# A nanobody against a YdhG-like protein, substitution by substitution

The nanobody covers the N-terminal surface of a YdhG-like domain-containing protein from Salisediminibacterium halotolerans. This patch takes in the start of the chain, helical stretches and the loop between them, and mixes hydrophobic side chains with many acidic ones.

Target sequence: MIEFYEYLQHIDNEHHREKVADILQWLKAEYPQLDAQMKWNTPMFTDSGSFIIGLSTAKGHISIALEQDVIAQFEEAIEQAGYSQTERMFRIRWGEDVDYDLLKKIVDEAIEKKQGQTTFWQ

Starting nanobody: DVQLVESGGGLVQPGGSLRLSCAASGDTFRSAFFGWYRQAPGKQRELVATILSSGSTDYADSVKGRFTISRDNAKNTVYLQMNSLRPEDTAVYYCNALARTRGGPSENYWGQGTLVTVSS

Predicted starting complex, target first:
Amino acid sequence: MIEFYEYLQHIDNEHHREKVADILQWLKAEYPQLDAQMKWNTPMFTDSGSFIIGLSTAKGHISIALEQDVIAQFEEAIEQAGYSQTERMFRIRWGEDVDYDLLKKIVDEAIEKKQGQTTFWQ
Amino acid sequence: DVQLVESGGGLVQPGGSLRLSCAASGDTFRSAFFGWYRQAPGKQRELVATILSSGSTDYADSVKGRFTISRDNAKNTVYLQMNSLRPEDTAVYYCNALARTRGGPSENYWGQGTLVTVSS
Repeated sequence: MIEFYEYLQHIDNEHHREKVADILQWLKAEYPQLDAQMKWNTPMFTDSGSFIIGLSTAKGHISIALEQDVIAQFEEAIEQAGYSQTERMFRIRWGEDVDYDLLKKIVDEAIEKKQGQTTFWQ
Repeated sequence: DVQLVESGGGLVQPGGSLRLSCAASGDTFRSAFFGWYRQAPGKQRELVATILSSGSTDYADSVKGRFTISRDNAKNTVYLQMNSLRPEDTAVYYCNALARTRGGPSENYWGQGTLVTVSS
């Protein structure tokens, strides 16, 4: 959590901070090949410089940022997990459980789609 | 209203070991995140180890495999076990806590630091 410790310091609510920390630690543990970094004051994971997944917070939820084609591919699964979404993110409300099985499928696919790419955006 | 007191620094030869302690006061130790920072003369302060309230740990590459952070919730104390010390580990080591005061927002708390000198 070296990369994100100071980011976590800005999350005032203890429950919110723990929930964000759990997701970030899970991503680091599950995907040690991804580069964990702060970009635009936001936790982000990249593969050879290409954006894979990002995390931000709002008053009511965590926002999970992804490329549009990844969101579109998982639209039904995200809805079935109970998460609202836009074209570029889905939202996990603070009181909702994190569906790590779904996250794994999403991140695995995002990595696959970015193979060989070195530009940040698609 | 959290107070942190570091101890255990000193002079040690290369290859030696030290254990730093960070004694925390206050009523939110169990939910706090802790970090060890170090600052060498003329350099910026760097975060070298973290331990979350869950017990999950992480380390800077420069200390991985040599340093171990741990916490003892019963003693309200965080430790940094430093093994295989090198001259470049010479620094003032600071304990940091991210903790919420009762009824207030989370704040950063810092100890005054403990000096570690690694020299022949």

Every structure and outcome here is computed, and none is measured. Numbering is sequential along each chain, not an antibody scheme.

Initially, the binder's Phe33, Gly35, Tyr37, Leu47, Thr50 and Asn96 gather around target Tyr5. CDR2 meets the target's N-terminus, while CDR3 reaches its Gln9, Asp12 and Arg17.

## Phenylalanine 34 to isoleucine and leucine 98 to tryptophan

Changing phenylalanine 34 to isoleucine in CDR1 and leucine 98 to tryptophan in CDR3 gives far lower predicted affinity than the start. Either residue at 34 only grazes target Tyr5, and tryptophan lies against target Gln9 and Arg17 as leucine does. The contacts explain little, and neither substitution can be blamed alone.

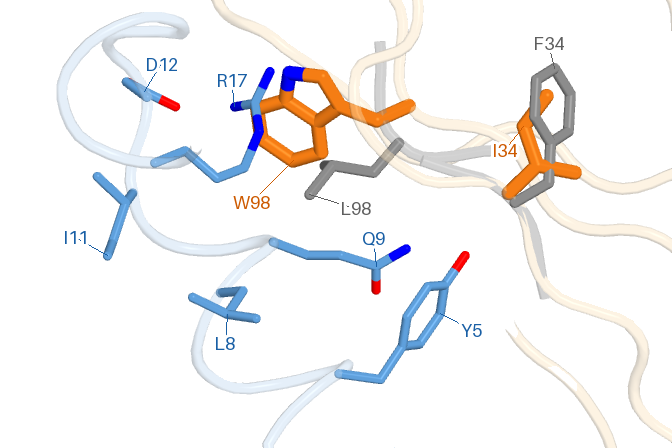
Leucine 98 to tryptophan and phenylalanine 34 to isoleucine, with old side chains gray, new ones orange and target residues, including Tyr5, Gln9 and Arg17, blue. Here and below, any dashes link polar atoms that lie close in one sampled model; a bond that most other predictions lack is treated as absent in the text.

## Phenylalanine 33 to aspartate

The variant taking phenylalanine 33 to aspartate in CDR1 ranks far worse. The original ring rests on target Leu8, Arg17, Glu18 and Ala21, whereas the variant cannot be placed reliably. Losing that nonpolar cover and bringing a carboxylate near Glu18 are plausible causes.

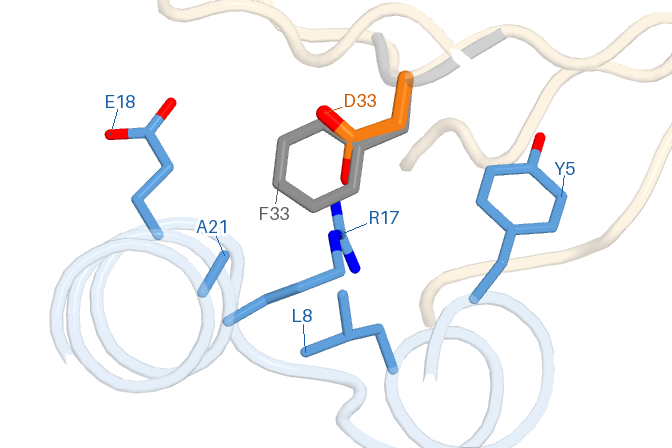
Phenylalanine 33 to aspartate, superimposed on the earlier pose, with target Leu8, Arg17, Glu18 and Ala21.

## Serine 31 to arginine and phenylalanine 33 to leucine

Together, serine 31 to arginine and phenylalanine 33 to leucine, both in CDR1, are predicted to be deleterious. Arg31 replaces a hydrogen bond to target Glu14 with a salt bridge. Leu33 touches target Tyr5 and Arg17, but lacks the backbone hydrogen bond to Tyr5 and the packing against Leu8, Glu18 and Ala21.

Binder Arg100 gains a salt bridge to target Asp12, and binder Ser106 trades its bond to Arg17 for one to Asp12. The polar gains apparently fail to offset the losses, and the start remains the running best.

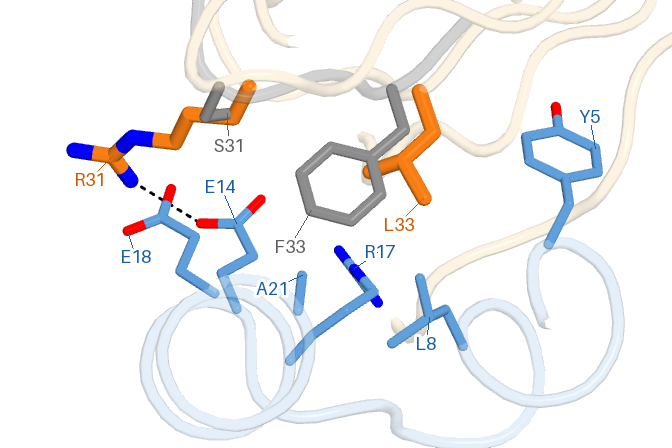
Phenylalanine 33 to leucine and serine 31 to arginine, with target Tyr5, Glu14 and Arg17.

## Glycine 35 to arginine

Predicted affinity is much lower on changing glycine 35 to arginine in CDR1. Glycine's backbone hydrogen-bonds to target Tyr5, and the variant yields no trustworthy binding geometry. So close an approach probably leaves no room for a long side chain.

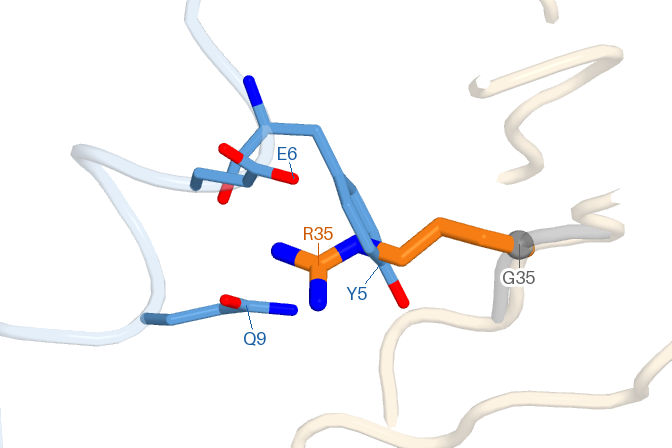
Glycine 35 to arginine, overlaid on the earlier pose, with target Tyr5, Glu6 and Gln9.

## Proline 105 to tyrosine

Taking proline 105 to tyrosine in CDR3 ranks better, and this variant becomes the running best. Proline sits against target Asp12, which tyrosine merely brushes, so direct contact does not explain the gain. Removing proline's backbone constraint may let the loop settle more favorably.

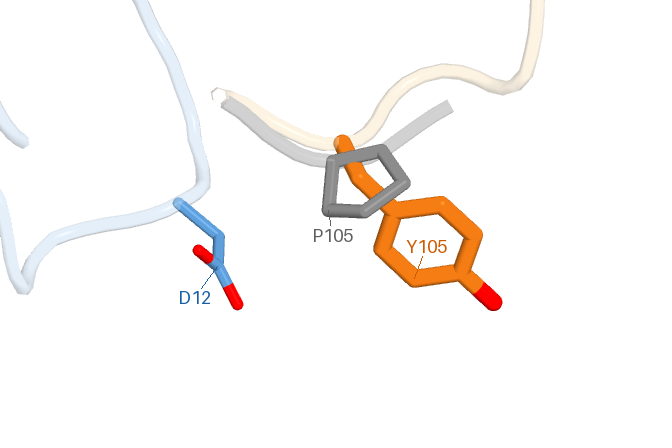
Proline 105 to tyrosine, with target Asp12.

## Phenylalanine 33 to leucine

Made alone on the Tyr105 design, phenylalanine 33 to leucine ranks far worse. Leucine reaches target Tyr5, Leu8 and Arg17, but loses Glu18, Ala21 and the backbone bond to Tyr5. Binder Ser53 gains a hydrogen bond to Glu18, while binder Ser106 and Asn108 lose their packing on target Asp12 and Gln9, respectively. Hydrophobicity alone seems insufficient without the ring's broad face.

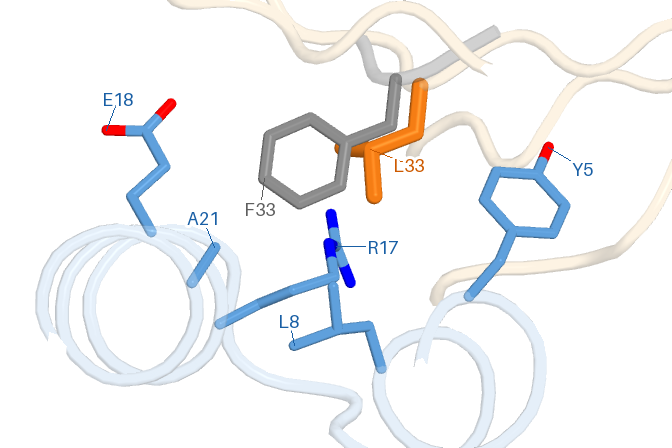
Phenylalanine 33 to leucine, among target Tyr5, Leu8, Arg17, Glu18 and Ala21.

## Phenylalanine 33 to histidine

Phenylalanine 33 to histidine is predicted to be strongly deleterious. Histidine keeps the backbone bond to target Tyr5 and hydrogen-bonds to target Glu18, but phenylalanine's packing disappears. Binder Ser31 and Ser106 also lose their respective bonds to target Glu14 and Asp12. Taken with aspartate and leucine, this suggests that the site needs a ring both large and nonpolar.

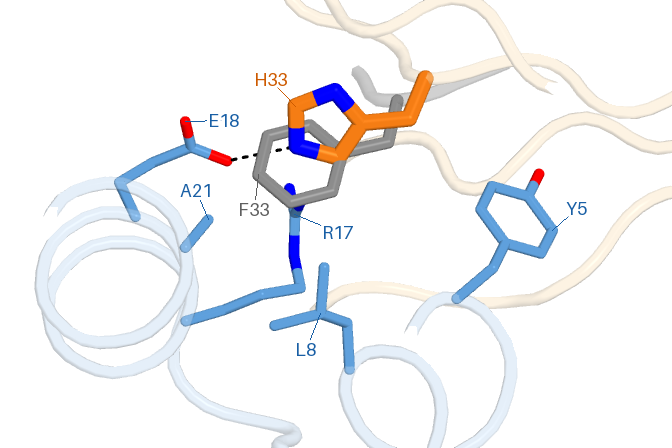
Phenylalanine 33 to histidine, with target Tyr5, Leu8, Arg17, Glu18 and Ala21.

## Phenylalanine 34 to serine and threonine 50 to glutamine

Combining phenylalanine 34 to serine in CDR1 with threonine 50 to glutamine in CDR2 makes predicted affinity far lower. In the running best, Thr50 leans on target Tyr5 and Phe34 hardly reaches it; the variant's placement is too uncertain to read. Serine might destabilize the nanobody's core, or glutamine might crowd Tyr5, but their effects cannot be separated.

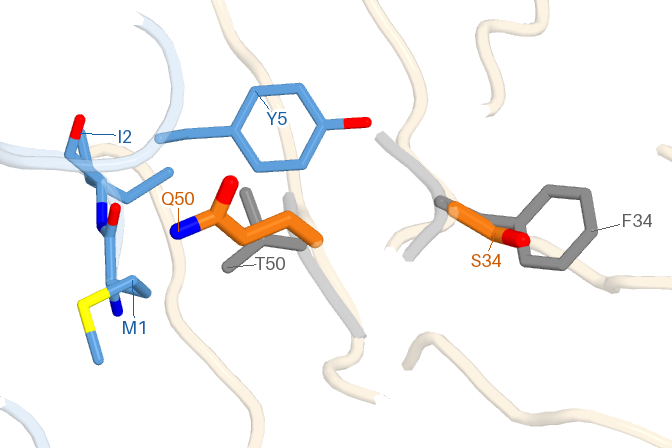
Threonine 50 to glutamine and phenylalanine 34 to serine, superimposed on the earlier pose, with target Met1, Ile2 and Tyr5.

## Serine 31 to threonine

Serine 31 to threonine is predicted to be neutral and is not kept. Both residues touch target Glu14 and hydrogen-bond to it. The hydroxyl is preserved, and the extra methyl appears to add little.

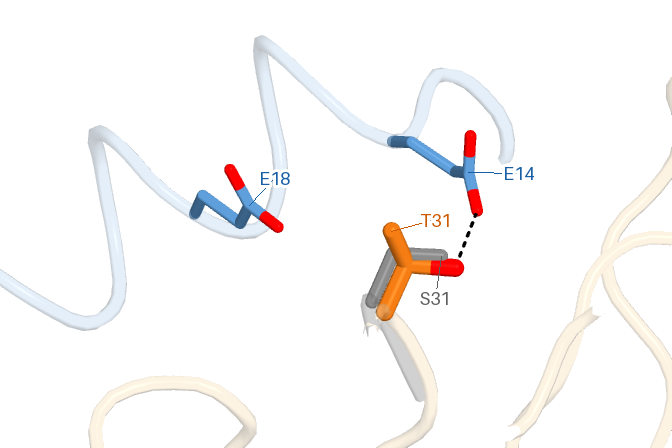
Serine 31 to threonine, with target Glu14 and Glu18.

## Leucine 98 to isoleucine

Predicted affinity is higher with leucine 98 to isoleucine, which joins Tyr105 in the running best. Isoleucine retains contact with target Gln9 and Arg17 and also reaches Tyr5. New hydrogen bonds link binder Thr50 to the backbone of target Met1, and the backbone of binder Asn96 to Tyr5. Branching nearer the main chain probably fits the same nonpolar volume more snugly against the helix.

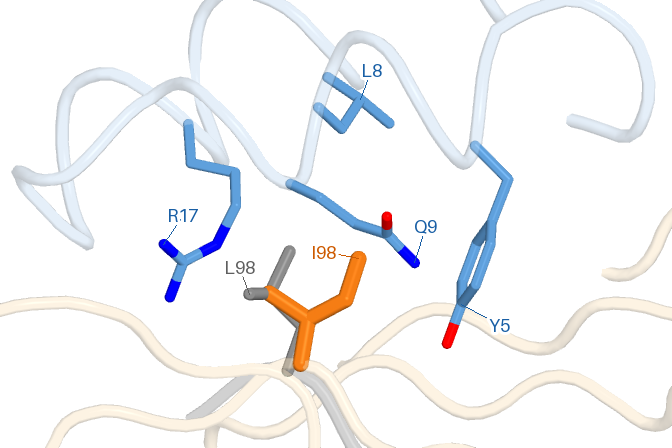
Leucine 98 to isoleucine, with target Tyr5, Leu8, Gln9 and Arg17.

## Serine 56 to alanine and arginine 100 to serine

The variant with serine 56 to alanine in CDR2 and arginine 100 to serine in CDR3 ranks better, and both are carried forward. Residue 56 rests against target Gln25 either way. Arg100 only skims target Glu14, whereas Ser100 hydrogen-bonds to target Arg17 and the backbone of Asp12. Binder Ser106 meanwhile gives up its Arg17 bond and Asp12 packing. A short hydroxyl may suit the neighborhood of Arg17 better than another positive charge, though neither substitution is tested alone.

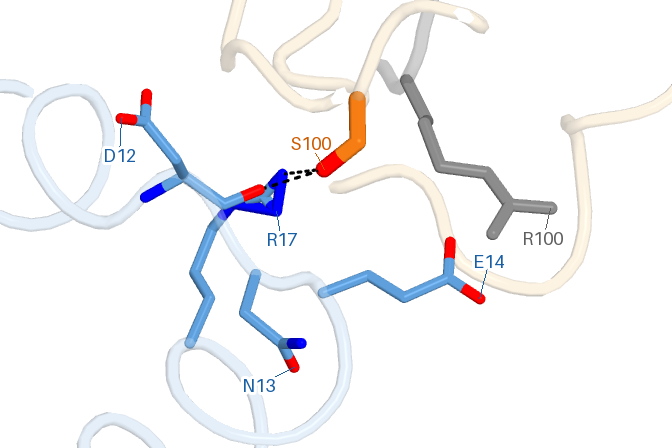
Arginine 100 to serine, with target Asp12, Asn13, Glu14 and Arg17.

## Alanine 99 to asparagine

Alanine 99 to asparagine in CDR3 ranks about level with the running best, so alanine stays. Alanine makes marginal contact with target Arg17, and asparagine adds an equally faint one with Glu14. Its amide seems to find no useful partner on the target.

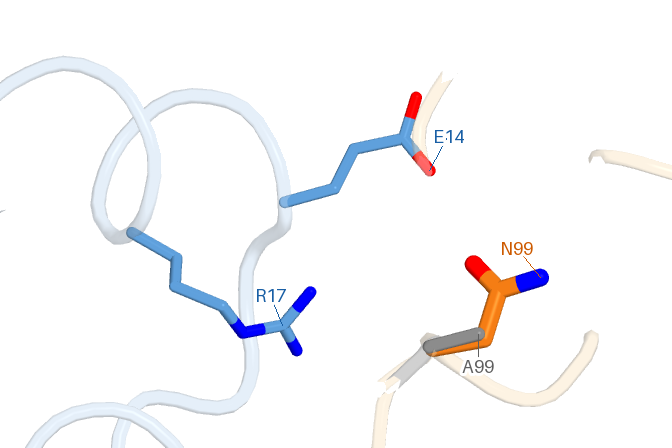
Alanine 99 to asparagine, with target Glu14 and Arg17.

## Serine 106 to threonine

With serine 106 to threonine in CDR3, predicted affinity is essentially unchanged, and serine is retained. Serine hydrogen-bonds to the backbone of target Gln9 and, through its own backbone, to Asp12. Threonine keeps the latter bond, lies against Gln9, and adds bonds to target Asp12, Arg17 and the Ile11 backbone. The richer network brings no evident gain, perhaps because these groups must shed water to pair.

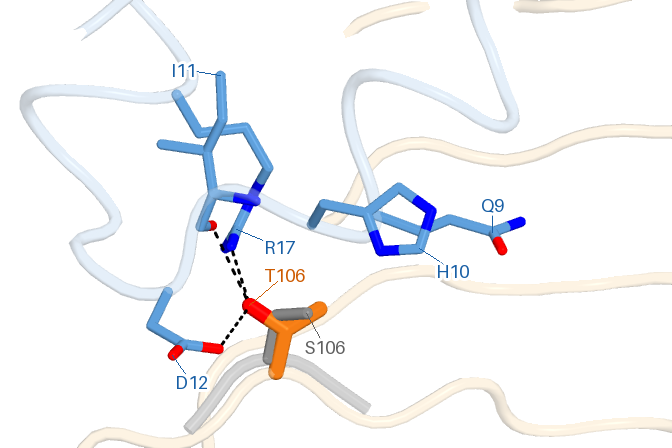
Serine 106 to threonine, with target Gln9, Ile11, Asp12 and Arg17.

## Tyrosine 59 to asparagine

In CDR2, tyrosine 59 to asparagine is predicted to be neutral and is left behind. Either residue scarcely meets target Ile2, consistent with a peripheral position.

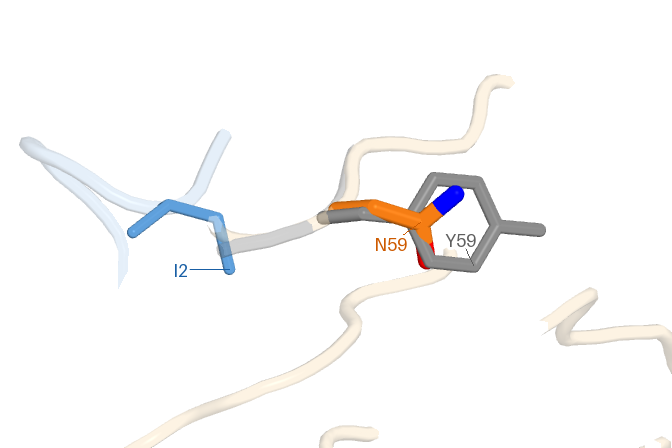
Tyrosine 59 to asparagine, with target Ile2.

## Glycine 104 to alanine

The variant changing glycine 104 to alanine in CDR3 ranks about the same, and the running best stands. Both residues make only glancing contact with target Asp12, so the methyl seems tolerated without contributing.

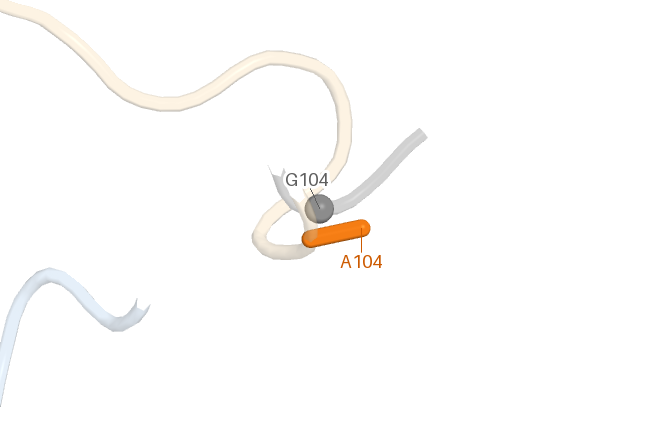
Glycine 104 to alanine, with no target residue near enough to draw.

## The final design and what the target wants

The best design overall carries proline 105 to tyrosine, leucine 98 to isoleucine, serine 56 to alanine and arginine 100 to serine. It ranks far better than the start, and its interface is predicted with confidence.

Final nanobody: DVQLVESGGGLVQPGGSLRLSCAASGDTFRSAFFGWYRQAPGKQRELVATILSSGATDYADSVKGRFTISRDNAKNTVYLQMNSLRPEDTAVYYCNAIASTRGGYSENYWGQGTLVTVSS

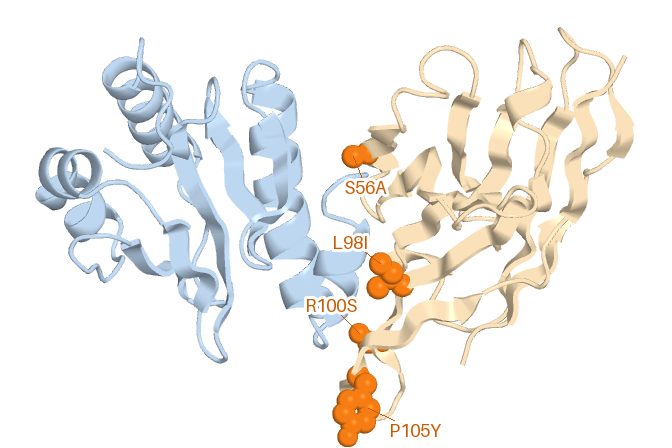
The final complex, with the target pale blue, the binder pale orange and side chains differing from the start as orange spheres.

The predictions favor a binder that closely surrounds target Tyr5, using Gly35, Tyr37, Leu47, Thr50 and Asn96, with a compact, beta-branched isoleucine at 98. They favor phenylalanine at 33, spread across target Leu8, Arg17, Glu18 and Ala21. Polar residues border this center: a hydroxyl at 31 for target Glu14, Asp58 for the target's N-terminus and Lys28, and small hydroxyl residues at 100 and 106 for its Asp12 loop. Ser100 is supported only in company with Ala56, and tyrosine is preferred to proline at 105 for reasons the contacts leave open.

The predictions argue against smaller or polar replacements at 33 and arginine at 35. They also disfavor Ile34 with Trp98 and Ser34 with Gln50, each judged only as a pair. On this surface, extra hydrogen bonds or salt bridges are not expected to repay a loss of central packing.